Nanobody mutations against an HTH marR-type domain-containing protein

The target is an HTH marR-type domain-containing protein, with this sequence: MRPVVSWMTKSDDAILEFLAHHGIALPPTAIAFNVENVSRPTIDRRLPKLEEAGLVKRYEDPQGYTEITDRGRDYLAGELDADDLEDVGDE

The binder starts as this nanobody, numbered sequentially rather than by an antibody scheme: QWQLVESGGGLVQAGGSLRLSCTASGFSISGYQMAWYRQTAGNEREWVAFISRRGRLVYAKSVKGRFTISRDNAKNTVYLQMNSLKPEDTAVYYCATVEHYSERTLKLHWGQGTPVTVSS

Predicted starting complex, target first:
């Protein structure tokens, strides 16, 4: 069961699920178009937070291409501890 | 050393179809995400379709339902089947390979492009 993490949103789950399903590096526009009910501004706000938590990797060149990490897959599979995720970005 | 060569572009009437091919040399596409991009005059290249190593597909909104990307790893070739073409699909179409180059960098290997013109 996925941990309940206070700073994470339903949009984060939707983004991670989409990236895990496709398993490729994608520009933010592809993510925004293909993730239902998540706007481009929301993608732009959430990807940096997900990267800070180590759940996605964002490339500098081409800028903004994003893919899920092994840690991100572990989150989706319920294999991470919520306490490990709560420390990122709160401090 | 890595080369991508697109072919199959041309002039077609609106509503028509074209099939683009992209043949790689110097490497095997089997290990890489492949893509099609397009570029109109005065604009940046825009993504059209991605295909993963395992065949997972992602399309741009403007082409979903009309275009199909596919790969044939045995022929080292990627295809773009373009149906129900519209004048706004007029562009130079580029094939690309996405390589994991470093921790922070993807390297895109581009072809020369193949022009497509859709007349009304």
């Amino acid at each position: 069961m996925r941990p309940v993490v206070s700073w994470m949103t339903k949009s984060d789950d939707a983004i991670l699920e989409f990236l895990a399903h496709h398993g490729i590096a994608l520009p933010p526009t592809a993510i925004a178009f293909n993730v239902e009910n998540v706007s481009r501004p929301t993608i732009d706000r959430r990807l940096p937070k997900l990267e800070e938590a180590g759940l996605v990797k964002r490339y500098e060149d081409p800028q903004g291409y994003t893919e899920i990490t092994d840690r991100g897959r572990d989150y989706l599979a319920g294999e991470l501890d919520a306490d490990d995720l709560e420390d990122v970005g709160d401090e | 050393q890595w080369q991508l060569v697109e072919s199959g572009g041309g002039l077609v009437q609106a509503g028509g179809s074209l099939r683009l091919s992209c043949t790689a040399s110097g490497f095997s596409i089997s290990g890489y995400q492949m893509a099609w991009y397009r570029q109109t005059a005065g604009n940046e290249r825009e993504w059209v379709a991605f295909i993963s190593r395992r065949g997972r597909l992602v399309y741009a909104k403007s082409v979903k339902g009309r275009f199909t990307i596919s790969r044939d790893n045995a022929k080292n070739t990627v295809y773009l089947q373009m149906n129900s073409l519209k004048p706004e699909d007029t562009a130079v179409y580029y094939c690309a390979t996405v390589e994991h180059y470093s921790e922070r960098t993807l390297k895109l290997h581009w072809g020369q492009g193949t022009p497509v013109t859709v007349s009304s």

All structures and binding effects described here come from computation, not from measurement.

What happens when E103Q removes a negative charge from the binder's CDR3? The mutation is predicted to be harmless, with no clear gain, so the starting design remains the incumbent. E103 forms a salt bridge and a backbone hydrogen bond with target K57. Glutamine keeps only the backbone bond, which suggests that the salt bridge contributes little.

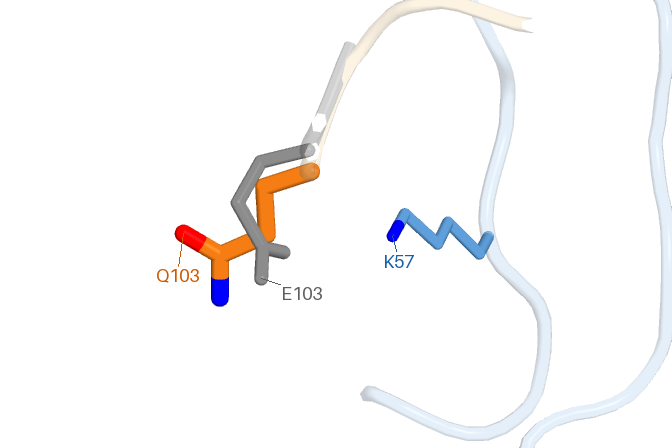
E103Q beside target K57, with the old side chain in gray, the new one in orange and the target in blue. In every panel, a dashed line is a polar contact in that particular model; the text counts only contacts that most of the models share.

How does Q33M, in CDR1, compare with the incumbent? This candidate is predicted to bind far more weakly and is set aside. Binder Q33 rests against target I24 and hydrogen-bonds to the backbone of target A25. Methionine has a similar length but lacks the amide, so losing that bond is a plausible cause, although the mutant complex is too uncertain to inspect.

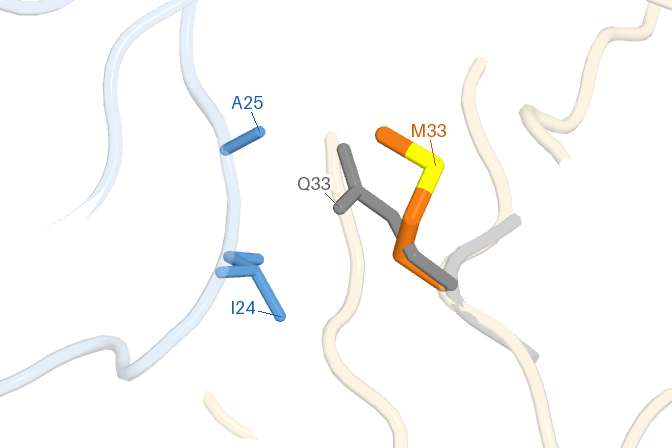
Q33M with target residues I24 and A25.

What follows from combining L57S in CDR2 with H100R in CDR3? The pair is predicted to stabilize the complex, and this candidate becomes the incumbent. Binder H100 hydrogen-bonds to target Y59 and E67, whereas arginine forms a salt bridge with E67. Binder position 57 gives up a backbone hydrogen bond to target H22, and binder L106 gains packing against target A25. The new charge pair is an appealing explanation, but neither mutation is tested alone.

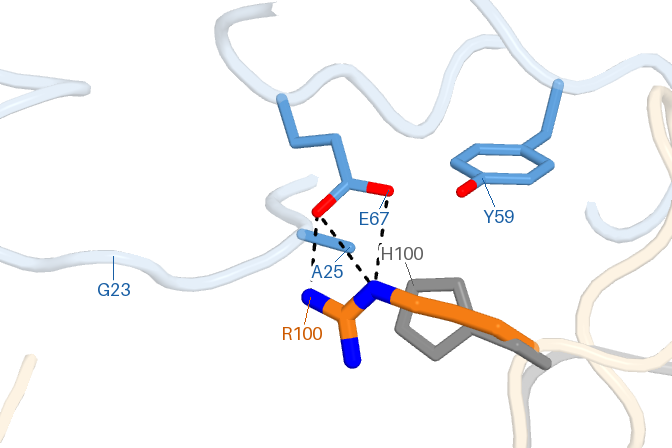
H100R among target residues G23, A25, Y59 and E67.

What does S52I do in CDR2? It is predicted to be very harmful, and the incumbent stands. Binder S52 only grazes target H22, G23 and I24, and with isoleucine no reliable binding arrangement emerges. A light contact need not mean spare room: serine may occupy a gap too narrow for a branched hydrocarbon.

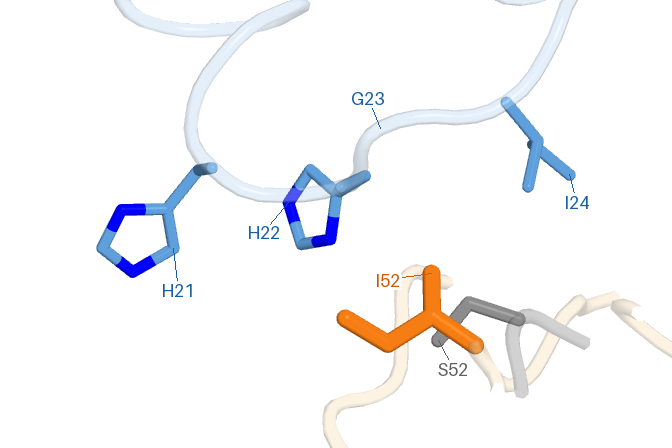
S52I next to target residues H21, H22, G23 and I24.

Suppose S102F puts an aromatic ring into CDR3: how does binding respond? The candidate is predicted to bind more weakly and is dropped. Binder S102 lightly touches target K57 and Y59, while phenylalanine finds no consistent partner. The salt bridge from binder E103 to target K57 also disappears, but E103Q loses it without evident cost, so the contacts leave this result unexplained.

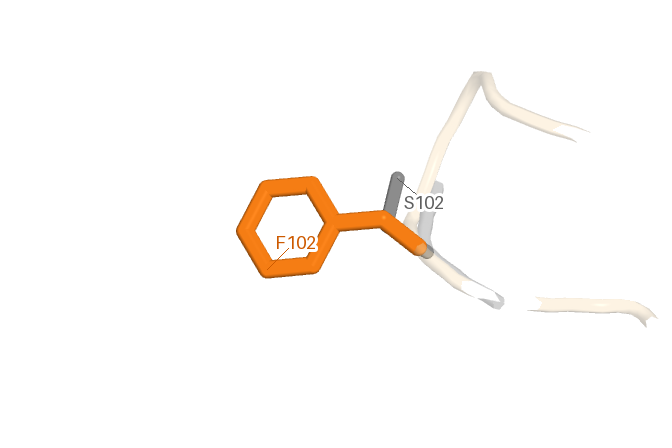
S102F, with no target residue near enough to be drawn.

What comes of removing a CDR2 side chain with R56G? The mutation is predicted to destabilize the complex, so arginine stays. Binder R56 hydrogen-bonds to target H21 and lies against both H21 and H22, on a target helix. Glycine retains only a faint contact with H22. Binder V58 gains packing against target F18, apparently too little to compensate.

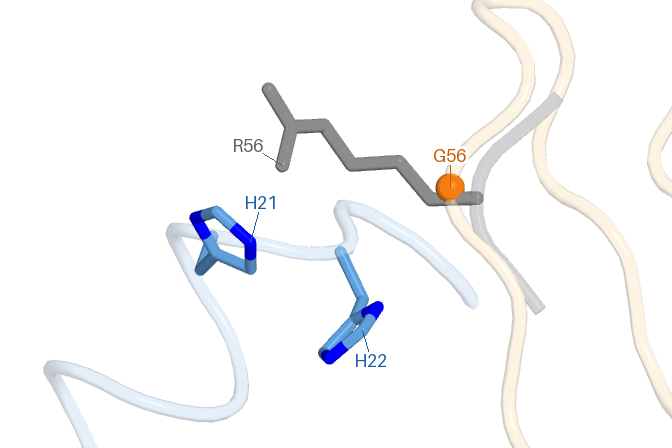
R56G beside target residues H21 and H22.

How does the charge reversal R100E fare? Much weaker binding is predicted, and the incumbent is kept. Binder R100 pairs with target E67, whereas glutamate brings a like charge close to it and forms a salt bridge with target K57 instead. Binder E103 loses its own bridge to K57, and binder L106 loses its packing on target A25. Repulsion from E67 probably contributes, despite new contacts from binder S57 to target H22 and from binder V58 to target F18.

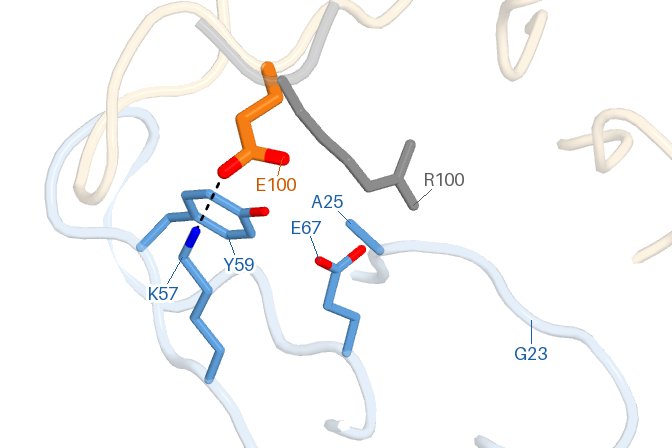
R100E with target residues G23, A25, K57, Y59 and E67.

What is the effect of R104T, further along CDR3? Predicted binding is about the same, and the incumbent does not change. In the incumbent, binder R104 forms a salt bridge with target E60, packs against it, and makes backbone-to-backbone hydrogen bonds with target E60 and D61. Threonine preserves all but the salt bridge, though binder E103 loses its backbone bond to target K57. The main chain seems to matter more here than the charge.

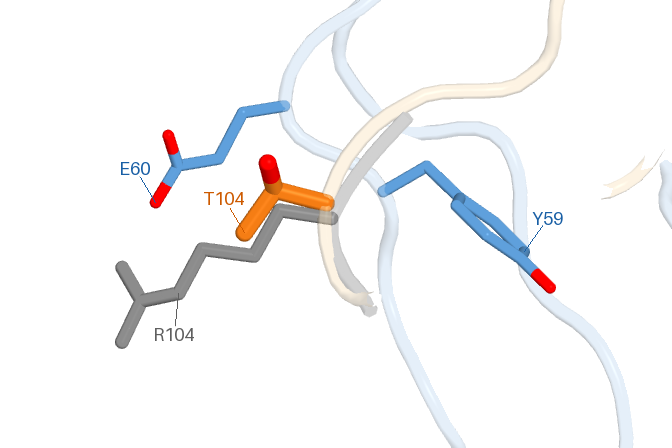
R104T near target residues Y59 and E60.

What if binder position 52 takes an aromatic residue, through S52F? The complex is predicted to be strongly destabilized, so serine is retained. Its glancing contacts with target H22, G23 and I24 give way to a model in which the binder cannot be placed with confidence. A flat ring fares like branched isoleucine, consistent with a shortage of space.

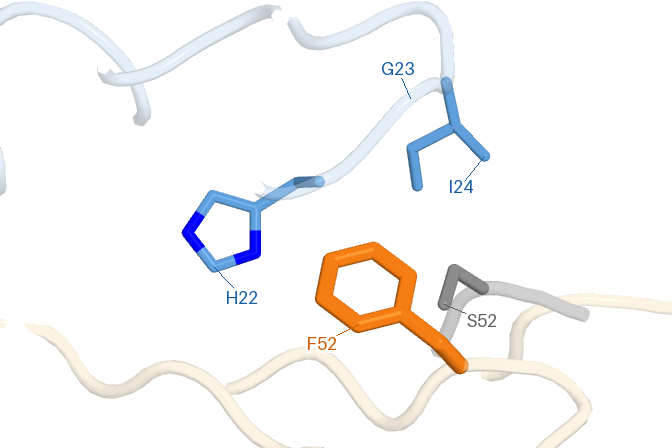
S52F alongside target residues H22, G23 and I24.

How do the CDR2 mutations R56K and Y59H behave together? They are predicted to be harmful, and neither is carried forward. Lysine keeps the positive charge and the packing on target H22, but loses arginine's hydrogen bond and packing with target H21. Binder position 59 only skims target F33 and N34 with either side chain, and binder R100 adds packing against target E67. The loss at H21 echoes R56G, though Y59H may share responsibility.

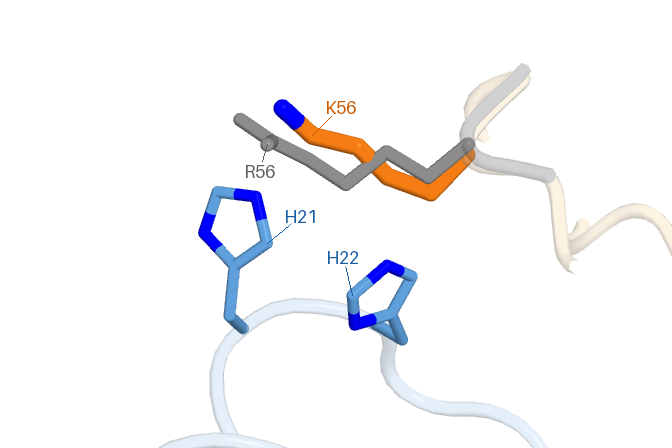
R56K with target residues H21 and H22.

What results when V58F enlarges a hydrophobic residue in CDR2? This candidate is predicted to bind far more weakly and is discarded. Binder V58 nestles against target H22 and L26, while the phenylalanine version yields no trustworthy arrangement. Valine may already fill the available space, leaving no room for a ring.

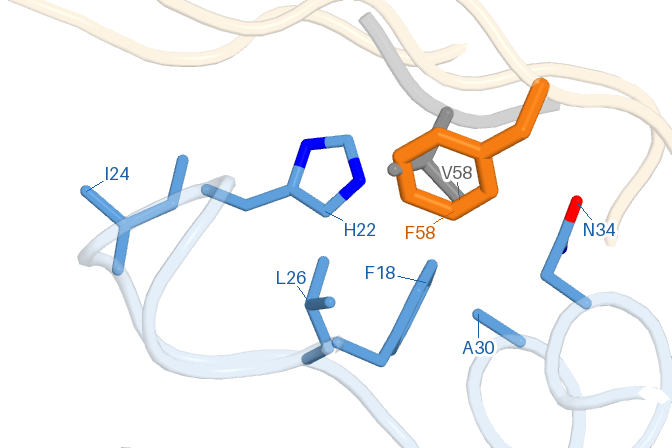
V58F among target residues F18, H22, I24, L26, A30 and N34.

Where does R100Y stand against the incumbent? It is predicted to destabilize the complex severely, and arginine remains. Tyrosine cannot reproduce the salt bridge to target E67, and its own contacts cannot be modelled reliably. Histidine hydrogen-bonds from this position in the starting design, so a ring as such is not excluded. Tyrosine's larger ring and lack of positive charge may both count against it.

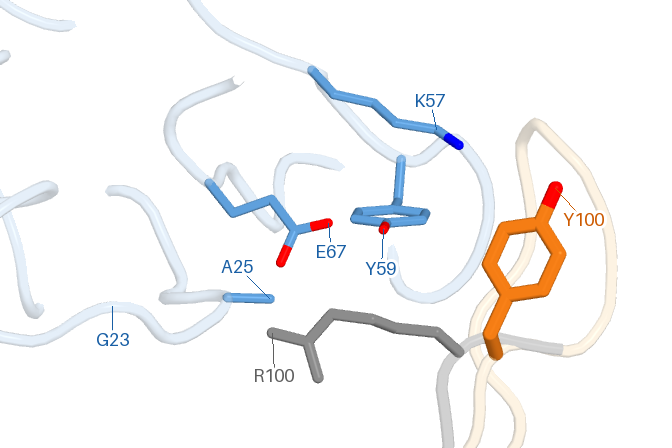
R100Y with target residues G23, A25, K57, Y59 and E67.

What does V98L, near the base of CDR3, do to the complex? Tighter binding is predicted, making this candidate the incumbent. Valine has no lasting contact with the target, but leucine reaches target Y65, a strand residue also contacted by binder Y37, F50 and L106. The extra carbon plausibly fills out this cluster. Meanwhile, binder R104 gains a hydrogen bond to the backbone of target R58, and the salt bridges from binder E103 and R104 to target K57 and E60 are lost.

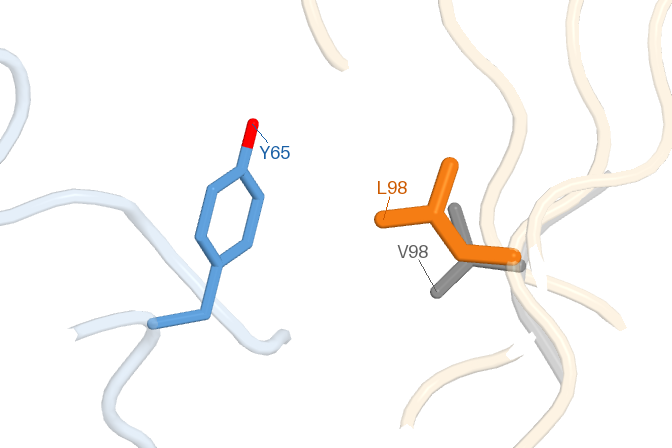
V98L beside target residue Y65.

With binder L98 in place, how does S52I perform? The candidate is predicted to bind much more weakly and is not kept. Serine now brushes target H22 and I24, and isoleucine again leaves the complex without a dependable structure. The apparent size limit persists despite the change in CDR3.

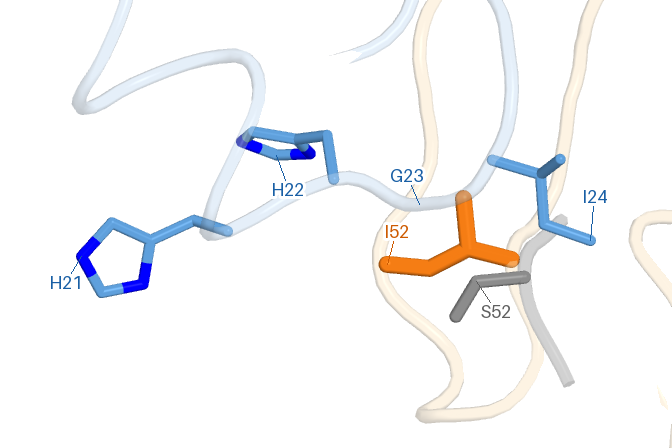
S52I with target residues H21, H22, G23 and I24.

What happens one position along, with R53P? The mutation is predicted to be helpful and joins the incumbent. Binder R53 has no regular partner on the target, while proline just reaches target I24. Binder R100 gains a hydrogen bond to the backbone of target G23, whereas binder R56 loses packing on target H22 and binder K64 loses a hydrogen bond to target N34. These mixed changes do not settle the cause, though proline may help by restricting CDR2 to a suitable shape.

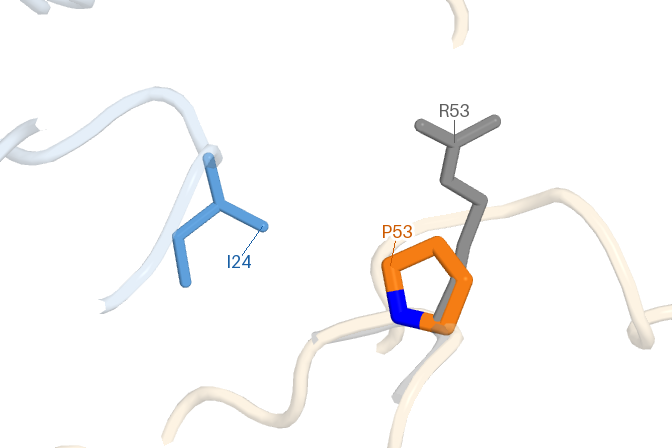
R53P near target residue I24.

How does the complex respond to S57Y in CDR2? Its predicted stability is essentially unchanged, so the incumbent keeps serine. Binder S57 makes only slight contact with target H22, while Y57 forms a backbone hydrogen bond to it, as the original leucine does. Such a bond needs no particular side chain, which may help explain why this position accepts very different sizes.

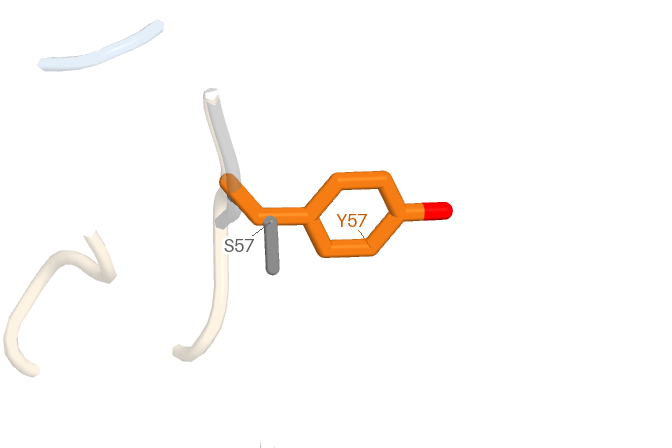
S57Y, with no target residue close enough to appear.

What is the joint effect of P53V in CDR2 and L106Y in CDR3? The pair is predicted to be very harmful, and both are rejected. In the incumbent, binder P53 grazes target I24, while binder L106 packs against target A25, Y59, P62 and Y65 and shares a backbone hydrogen bond with target D61. The mutant's placement is too doubtful to assign contacts. Tyrosine could overcrowd the leucine site, or valine could loosen CDR2, but this candidate cannot separate the two.

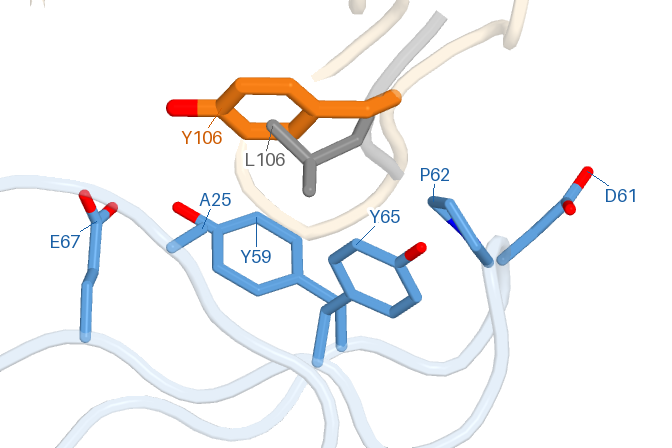
L106Y among target residues A25, Y59, D61, P62, Y65 and E67.

The best design overall carries R53P, L57S, V98L and H100R, and is predicted to bind far more tightly than the starting nanobody.

Its sequence is: QWQLVESGGGLVQAGGSLRLSCTASGFSISGYQMAWYRQTAGNEREWVAFISPRGRSVYAKSVKGRFTISRDNAKNTVYLQMNSLKPEDTAVYYCATLERYSERTLKLHWGQGTPVTVSS

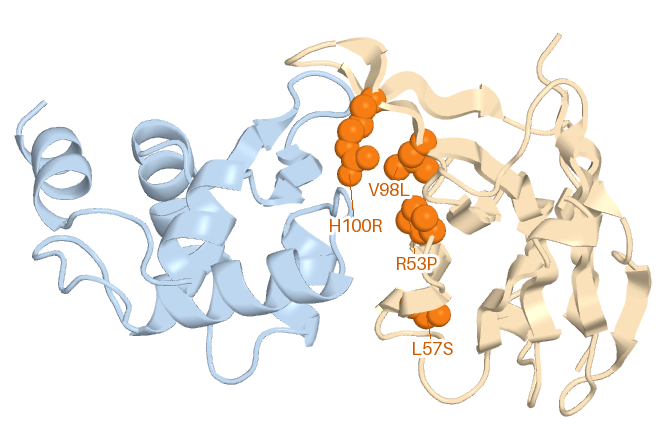
The whole final complex, with the target in pale blue, the binder in pale orange and the side chains that differ from the start as orange spheres.

The predictions favor a binder that covers the target's loops and Y65 with closely fitted hydrophobic side chains. Binder W47 and F50 meet target P27 and its neighbors, a compact V58 lies against target H22 and L26, and leucines at 98, 106 and 108 cover target Y65 and P62. Binder Y37 hydrogen-bonds to target Y65, while binder K61 and K64 rest on target F33. Of these positions, only 58 and 98 are varied alone, so the case for the others rests mainly on modelled contacts.

Among polar residues, the predictions favor glutamine at binder position 33 for the backbone of target A25, arginine at 56 for target H21, and arginine at 100 for target E67. The binder's main chain at 104 and 106 pairs with the target loop at E60 and D61. In CDR2, a small serine at 52 followed by proline at 53 is preferred, while binder positions 57, 103 and 104 tolerate the substitutions tried. The changes to avoid, by these predictions, are added bulk at 52 or 58, methionine at 33, loss of arginine at 56, glutamate or tyrosine at 100, phenylalanine at 102, and P53V combined with L106Y.